Researcher: The surface this nanobody covers spans a short stretch of helix, the loop after it and neighbouring strands. It belongs to a Thoeris anti-defense 2-like domain-containing protein from Streptomyces.

The target sequence is: MDFTAALRLLRGGHRLARRSWIQPGKYVYLEPAALCTSPEGTERTLVAHLRFVTADGTVQVGVQPSHAGLLADDWYDVDAEPPGGLAPGPGV

The starting nanobody is: EVQLVESGGGLVKPGGSLRLSCAASGFEFEYSPMAWFRQAPGKEREFVSKIKYLDRVEYADSVKGRFTISRDNAKNSLYLQMNSLRAEDTAVYYCAREMFASGRWVYIWGQGTLVTVSS

A model of the two together, with the target as the first chain:
Amino acid sequence: MDFTAALRLLRGGHRLARRSWIQPGKYVYLEPAALCTSPEGTERTLVAHLRFVTADGTVQVGVQPSHAGLLADDWYDVDAEPPGGLAPGPGV
Amino acid sequence: EVQLVESGGGLVKPGGSLRLSCAASGFEFEYSPMAWFRQAPGKEREFVSKIKYLDRVEYADSVKGRFTISRDNAKNSLYLQMNSLRAEDTAVYYCAREMFASGRWVYIWGQGTLVTVSS
């Protein structure tokens, strides 16, 4: 799928990756906004952001897709059928 | 802010039918996995049904053939059609959104709607 479709699934709470990422275990997900309280009791908002899980299990916070990633069409959902638009029908 | 509001619960006779609705707001409803769970008095919350992206559906064995999950993406609404109701279906029914957050799969819950199946 292209990045436009991938972004819709990211907003849906899915984990996305690119087929060009040869190493397994890499994916991106959207961390939703959350409320937190400072030690002084002030309420603050942690804004929504993308996180990238690297092949070694490191989580990079507040990432942006590269120029190549924004223009890519090899995005797929890591928890669903293989990317390329050949998802099976409902109920399978 | 994510909100899930269930409705359509009530008292129904065994063998009867009921349709639950869940109004959703504050997220990408069409692309989000949605589920129904239920909790009977003194029991743990149990899975009833899930609808995934591309309308892939799953059911608990106890409700297969009797319950149908569906959604209307234009109305941001999730539905559960419950037929051939039994006393064992008496529970509070919860609408839920499934999402990956903070390194794990989590559920965001609605307030629940009571279904009572009694003669």

Modeller: Every structure and binding effect here is computed, and none is an experimental measurement. Residues are numbered sequentially along each chain, with no antibody scheme. Each mutant is compared with the baseline, the best design so far.

Researcher: In the binder's CDR3, S102 hydrogen-bonds to target E31 through both backbone and side chain. Does S102G undermine what the starting design does well?

Modeller: No, it is predicted to keep pace. Glycine loses the hydroxyl but retains the backbone bond to target E31, suggesting that the side-chain bond adds little. The baseline keeps serine.

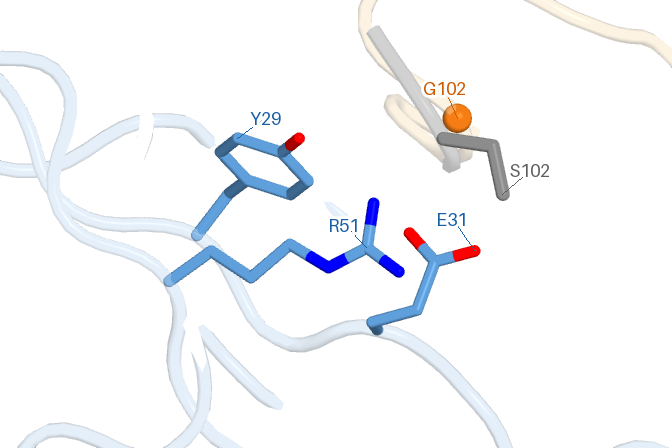
S102G is shown near target Y29, E31 and R51, with the old side chain gray, the new residue orange and target residues blue. Throughout, dashed lines are the polar contacts of just the one model drawn; the text counts only contacts that most of the models share.

Researcher: Binder E98, also in CDR3, only grazes target G12. Is binding increased, decreased or unchanged by E98H?

Modeller: Greatly increased, in the prediction, and this mutant becomes the baseline. The pose shifts, yet histidine still only grazes G12, so direct contacts don't explain the gain. Removing a negative charge may help the loop sit more favorably.

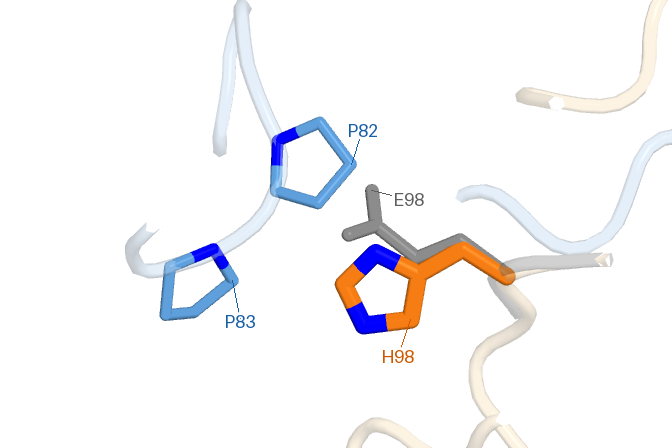
E98H is shown near target P82 and P83, with the old binder laid onto the new pose.

Researcher: Binder S102 still has its hydrogen bonds to target E31. What happens to binding with S102K?

Modeller: It likely falls sharply, and the prediction finds no reliable pose. Lysine might seem a natural partner for glutamate, but since serine and glycine both fit, this spot may have room only for a small residue.

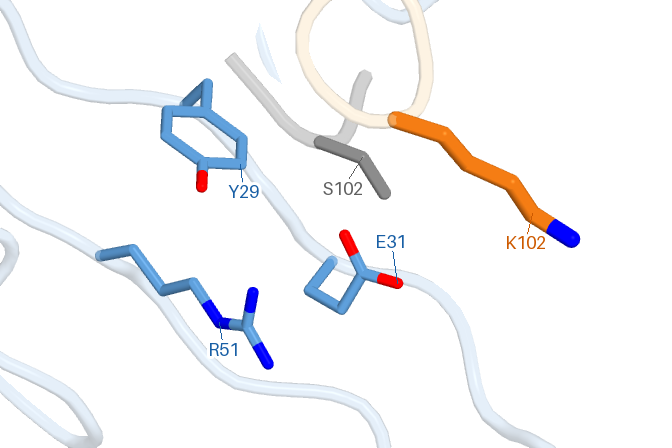
S102K is shown near target Y29, E31 and R51.

Researcher: In CDR1, binder Y31 rests against target R8, and its backbone hydrogen-bonds to target H14. Do you think Y31F pushes affinity up or down?

Modeller: Neither direction, it seems from the model. Phenylalanine keeps the backbone bond and lies against target R8 and L9. The hydroxyl looks dispensable as long as the ring remains. Tyrosine stays in the baseline.

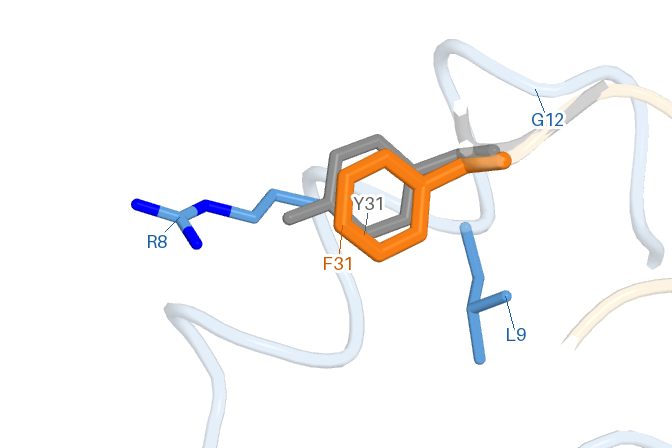
Y31F is shown with target R8, L9 and G12.

Researcher: Binder M99 in CDR3 packs against target P32. How does binding shift, if at all, with M99N?

Modeller: Predicted binding shifts far downward, with no dependable placement of the binder. Methionine's flexible, nonpolar chain suits a proline ring, whereas asparagine is probably too short and polar to cover it.

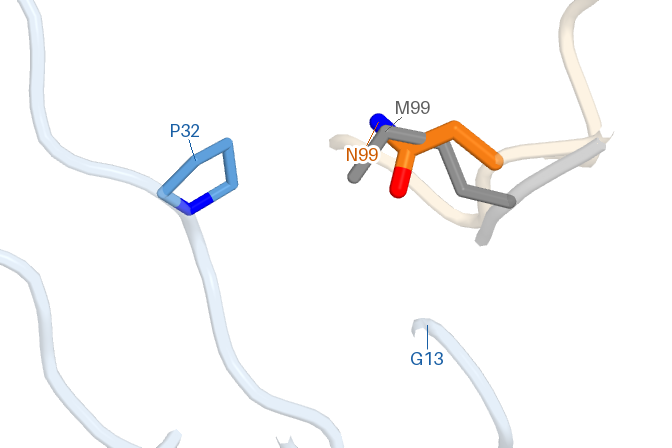
M99N is laid onto the earlier design's pose, beside target G13 and P32.

Researcher: Binder P33 in CDR1 sits against target H14. Rank P33T against the baseline: which binds more strongly?

Modeller: The mutant is predicted to be stronger, so T33 joins H98 in the baseline. Threonine only brushes target G12 and H14, but the pose shifts and hydrogen bonds appear elsewhere, from binder Y53 to target D77 and from the backbone of binder G103 to target Y29. The benefit seems indirect, perhaps because replacing a rigid proline lets the loops settle differently.

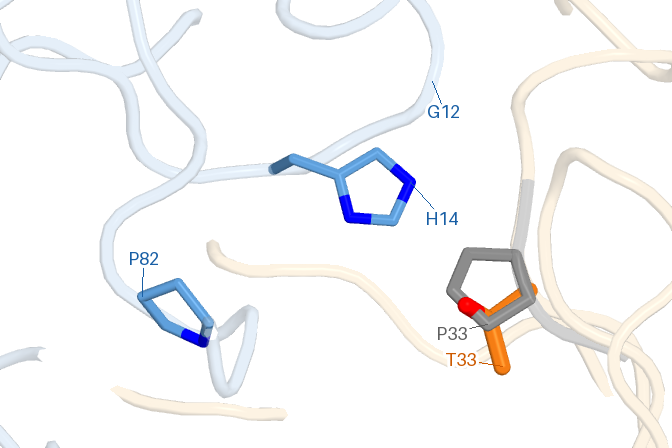
P33T is shown with target G12, H14 and P82.

Researcher: Binder R97 in CDR3 hydrogen-bonds to the backbone of target R11. Does R97N undermine the baseline?

Modeller: Yes, it severely undermines predicted binding, and no convincing pose emerges. Arginine can reach a backbone carbonyl near the end of the target's helix. Asparagine also donates hydrogen bonds, but probably cannot span that distance.

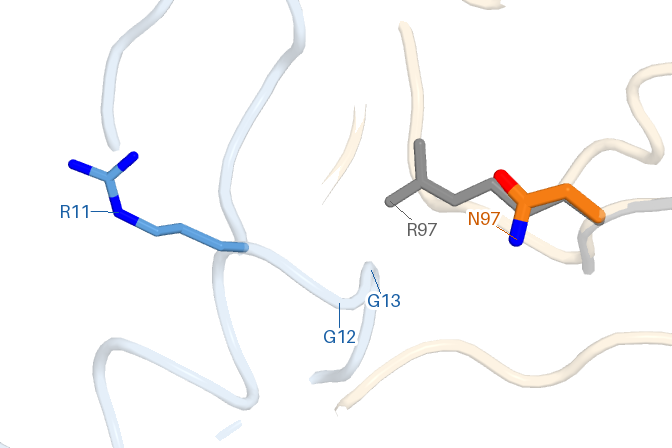
R97N is laid onto the earlier design's pose, beside target R11, G12 and G13.

Researcher: Back at binder M99, which lies against target P32, would you classify binding with M99S as increased, decreased or unchanged?

Modeller: Greatly decreased, according to the model, which cannot place this mutant with confidence. Serine and asparagine fare alike, supporting the idea that this position needs a longer, nonpolar side chain.

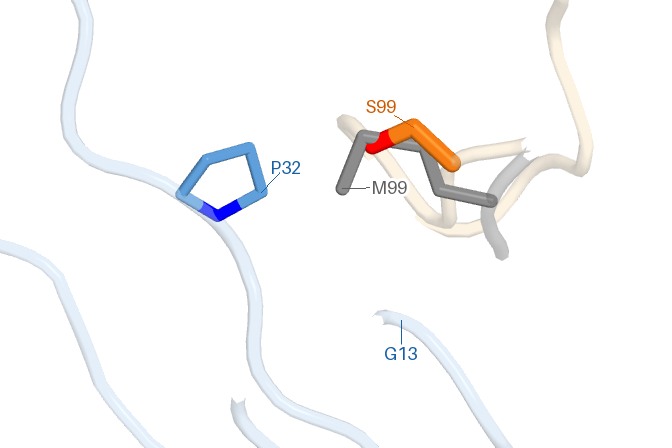
M99S is laid onto the earlier design's pose, beside target G13 and P32.

Researcher: Binder S32 in CDR1 makes only glancing contact with target G12 and H14. What happens to binding in the S32N mutant?

Modeller: It is expected to go down. Asparagine presses more closely against target G12, but binder E28 loses its packing against target R11. The larger side chain may nudge the rest of CDR1 out of place, so closer contact at one residue can cost contact at another.

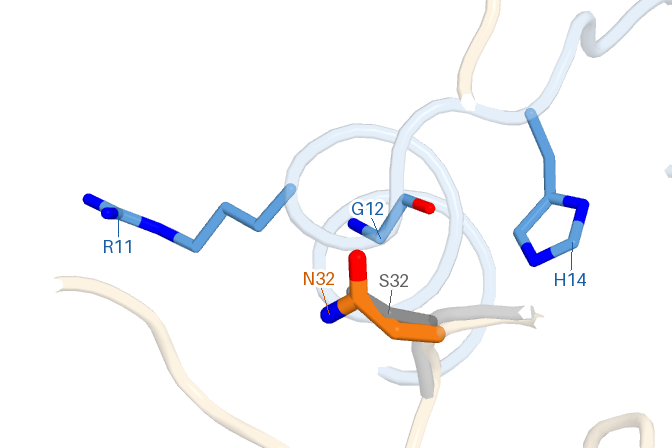
S32N is shown with target R11, G12 and H14.

Researcher: At that same serine, lightly touching target G12 and H14, does S32K push affinity up or down, in your view?

Modeller: Far down, in the prediction, with no trustworthy pose to inspect. Taken with asparagine, this suggests a tight space where more bulk costs more, though lysine's charge may also contribute.

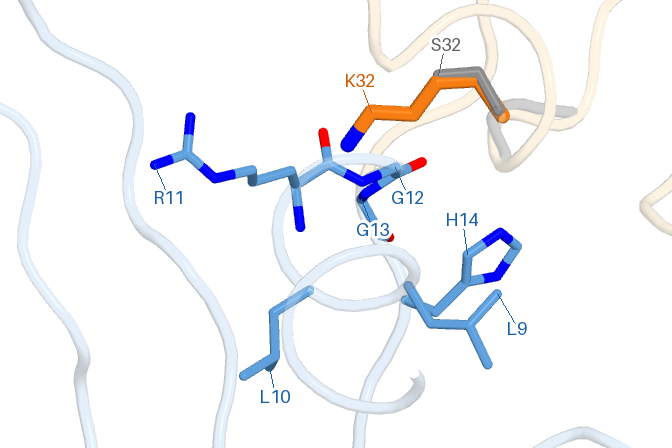
S32K is laid onto the earlier design's pose, beside target residues L9 through H14.

Researcher: Binder Y31 now covers target R8 and L9, with its backbone bonded to target H14. Can you tell me how binding shifts with Y31E?

Modeller: Modelled binding shifts downward. The glutamate keeps those contacts, but binder Y53 loses its hydrogen bond to target D77. An acid beside target R8 might look attractive, yet it probably replaces an aromatic ring poorly as a packing surface.

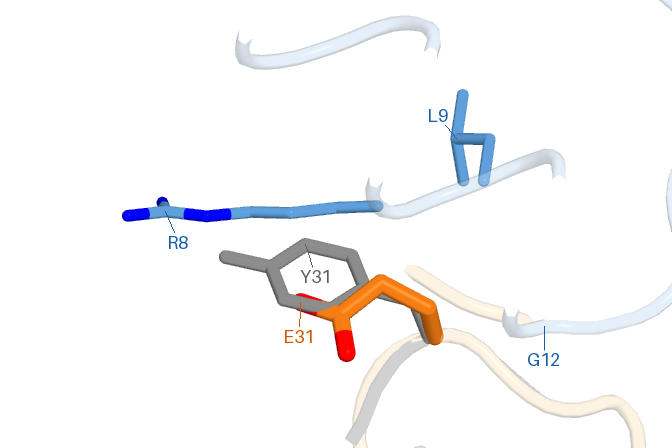
Y31E is shown with target R8, L9 and G12.

Researcher: Y31Q puts a neutral amide in place of that same ring on target R8 and L9. Which ranks higher, mutant or baseline?

Modeller: The baseline is predicted to bind much more strongly. Glutamine keeps target R8 and the backbone bond but loses L9. The pose shifts, and binder Y53 loses both its packing against target H14 and its bond to target D77. With phenylalanine tolerated and both polar swaps costly, the ring seems to be what matters.

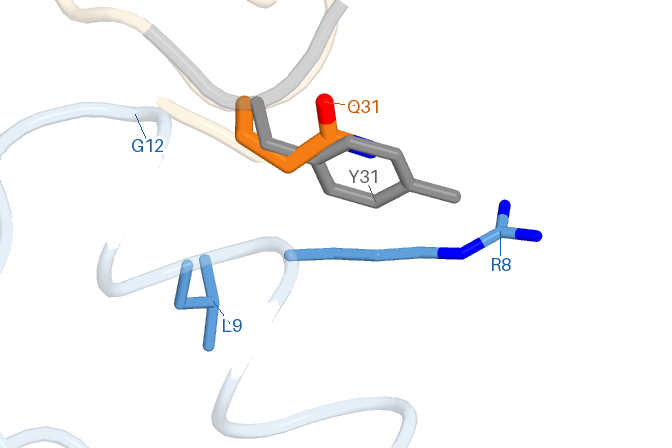
Y31Q is shown with target R8, L9 and G12.

Researcher: Binder W105 in CDR3 leans on target D79. Does W105N undermine what the baseline does well?

Modeller: Yes, it weakens predicted binding. Asparagine finds no lasting contact with the target, and the bond from binder Y53 to target D77 disappears too. The broad indole may help hold the binder in an orientation that supports contacts beyond its own loop.

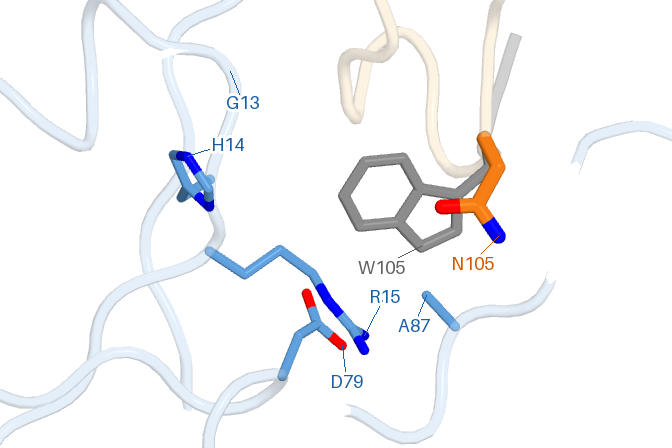
W105N is shown with target G13, H14, R15, D79 and A87.

Researcher: Binder Y107 in CDR3 rests against V92, at the end of the target chain. How would you classify the effect of Y107W on binding?

Modeller: As a large predicted decrease. Tryptophan holds no stable contact with V92 or any other target residue. The bigger ring may not fit where tyrosine does, though that lost contact hardly explains so large a drop.

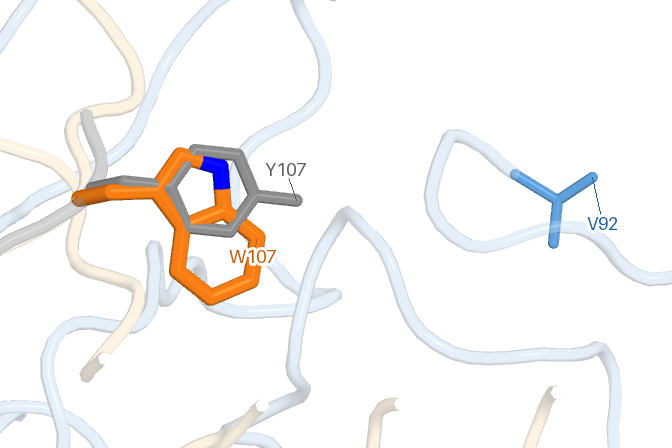
Y107W is shown with target V92.

Researcher: In CDR2, binder Y53 packs against target L9, H14 and D77, and hydrogen-bonds to D77. What happens to binding with Y53L?

Modeller: It likely goes down, by the model's account. Leucine preserves the packing against target L9 and H14 but loses D77 altogether. It seems to fill the nonpolar role while lacking tyrosine's reach and the hydroxyl that suits a carboxylate.

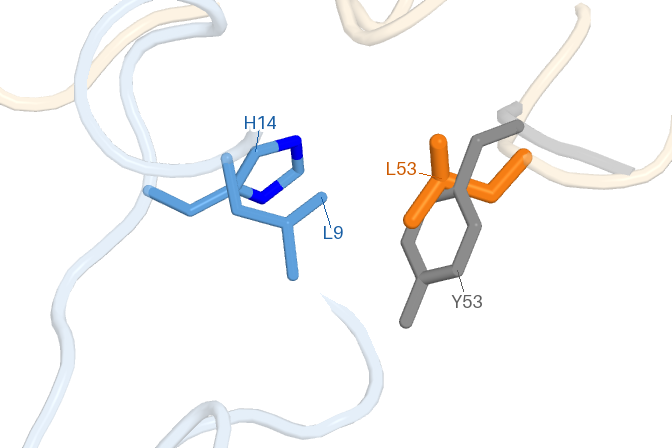
Y53L is shown with target L9 and H14, with the old binder laid onto the new pose.

Researcher: Binder S102 still bonds to target E31 through backbone and side chain. With H98 and T33 now in the binder, does S102G push affinity up or down?

Modeller: Neither, as computed affinity stays about level. The backbone bond again survives, so the hydroxyl appears optional in this setting as well. The baseline is unchanged.

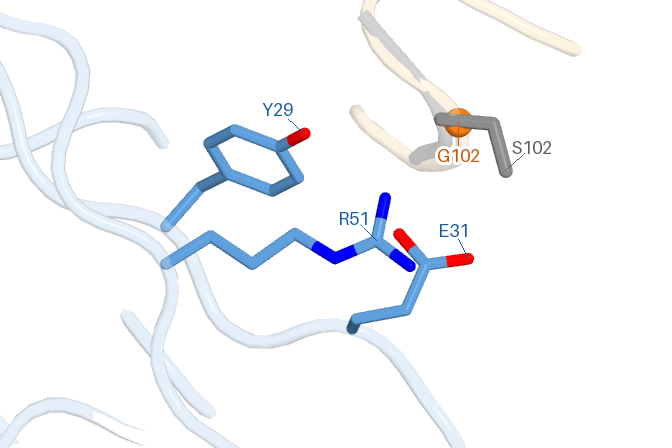
S102G is shown near target Y29, E31 and R51.

Researcher: Binder F100 in CDR3 nestles against target R15, Y27 and Y29, and its backbone hydrogen-bonds to that of target G13. How does binding shift, if at all, with F100M?

Modeller: It shifts steeply downward in the prediction. Methionine retains the backbone bond and touches target R15 and Y29, but no longer Y27. A thin, flexible chain probably cannot fill this aromatic patch as a flat ring does.

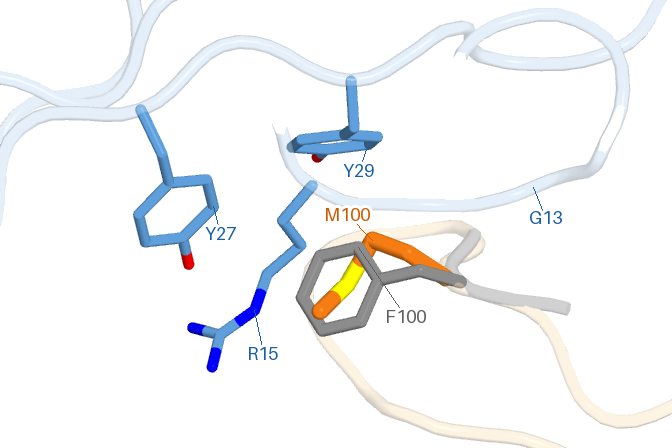
F100M is shown with target G13, R15, Y27 and Y29.

Researcher: Which design comes out best overall?

Modeller: The one carrying E98H and P33T. It is predicted to bind far better than the start, with moderate confidence in its modelled interface.

Its sequence is: EVQLVESGGGLVKPGGSLRLSCAASGFEFEYSTMAWFRQAPGKEREFVSKIKYLDRVEYADSVKGRFTISRDNAKNSLYLQMNSLRAEDTAVYYCARHMFASGRWVYIWGQGTLVTVSS

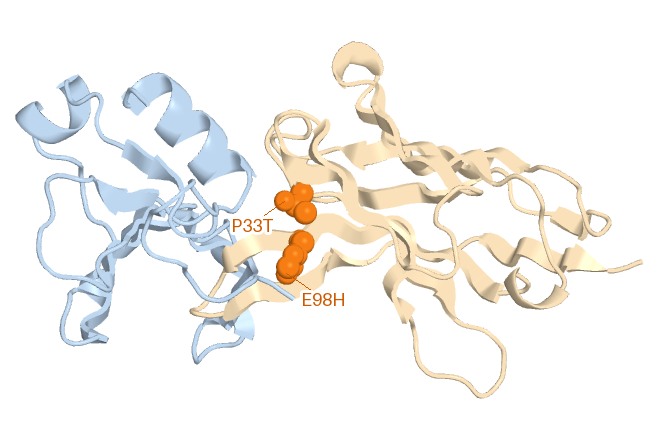
The whole final complex is shown with the target pale blue, the binder pale orange and the side chains from E98H and P33T as orange spheres.

Researcher: What does this target want from a binder?

Modeller: The predictions favor aromatic packing at several binder positions: tyrosine or phenylalanine at 31 over target R8 and L9, tyrosine at 53 reaching target D77, and phenylalanine at 100 against target R15, Y27 and Y29. They also favor keeping binder W105 on target D79 and binder Y107 on target V92. Reach appears important for binder R97, which bonds to the backbone of target R11, and for the nonpolar binder M99 against target P32. Histidine at binder position 98 and threonine at 33 are preferred despite little direct contact, possibly because they adjust the pose.

The predictions argue against enlarging binder S32 or putting lysine at 102, where serine or glycine suffices. They also disfavor trading the binder's packing side chains at 31, 99 and 105 for smaller polar ones. Even swaps that stay hydrophobic, such as Y53L, F100M and Y107W, lower predicted binding, so this surface seems to select for side-chain shape as well as chemistry.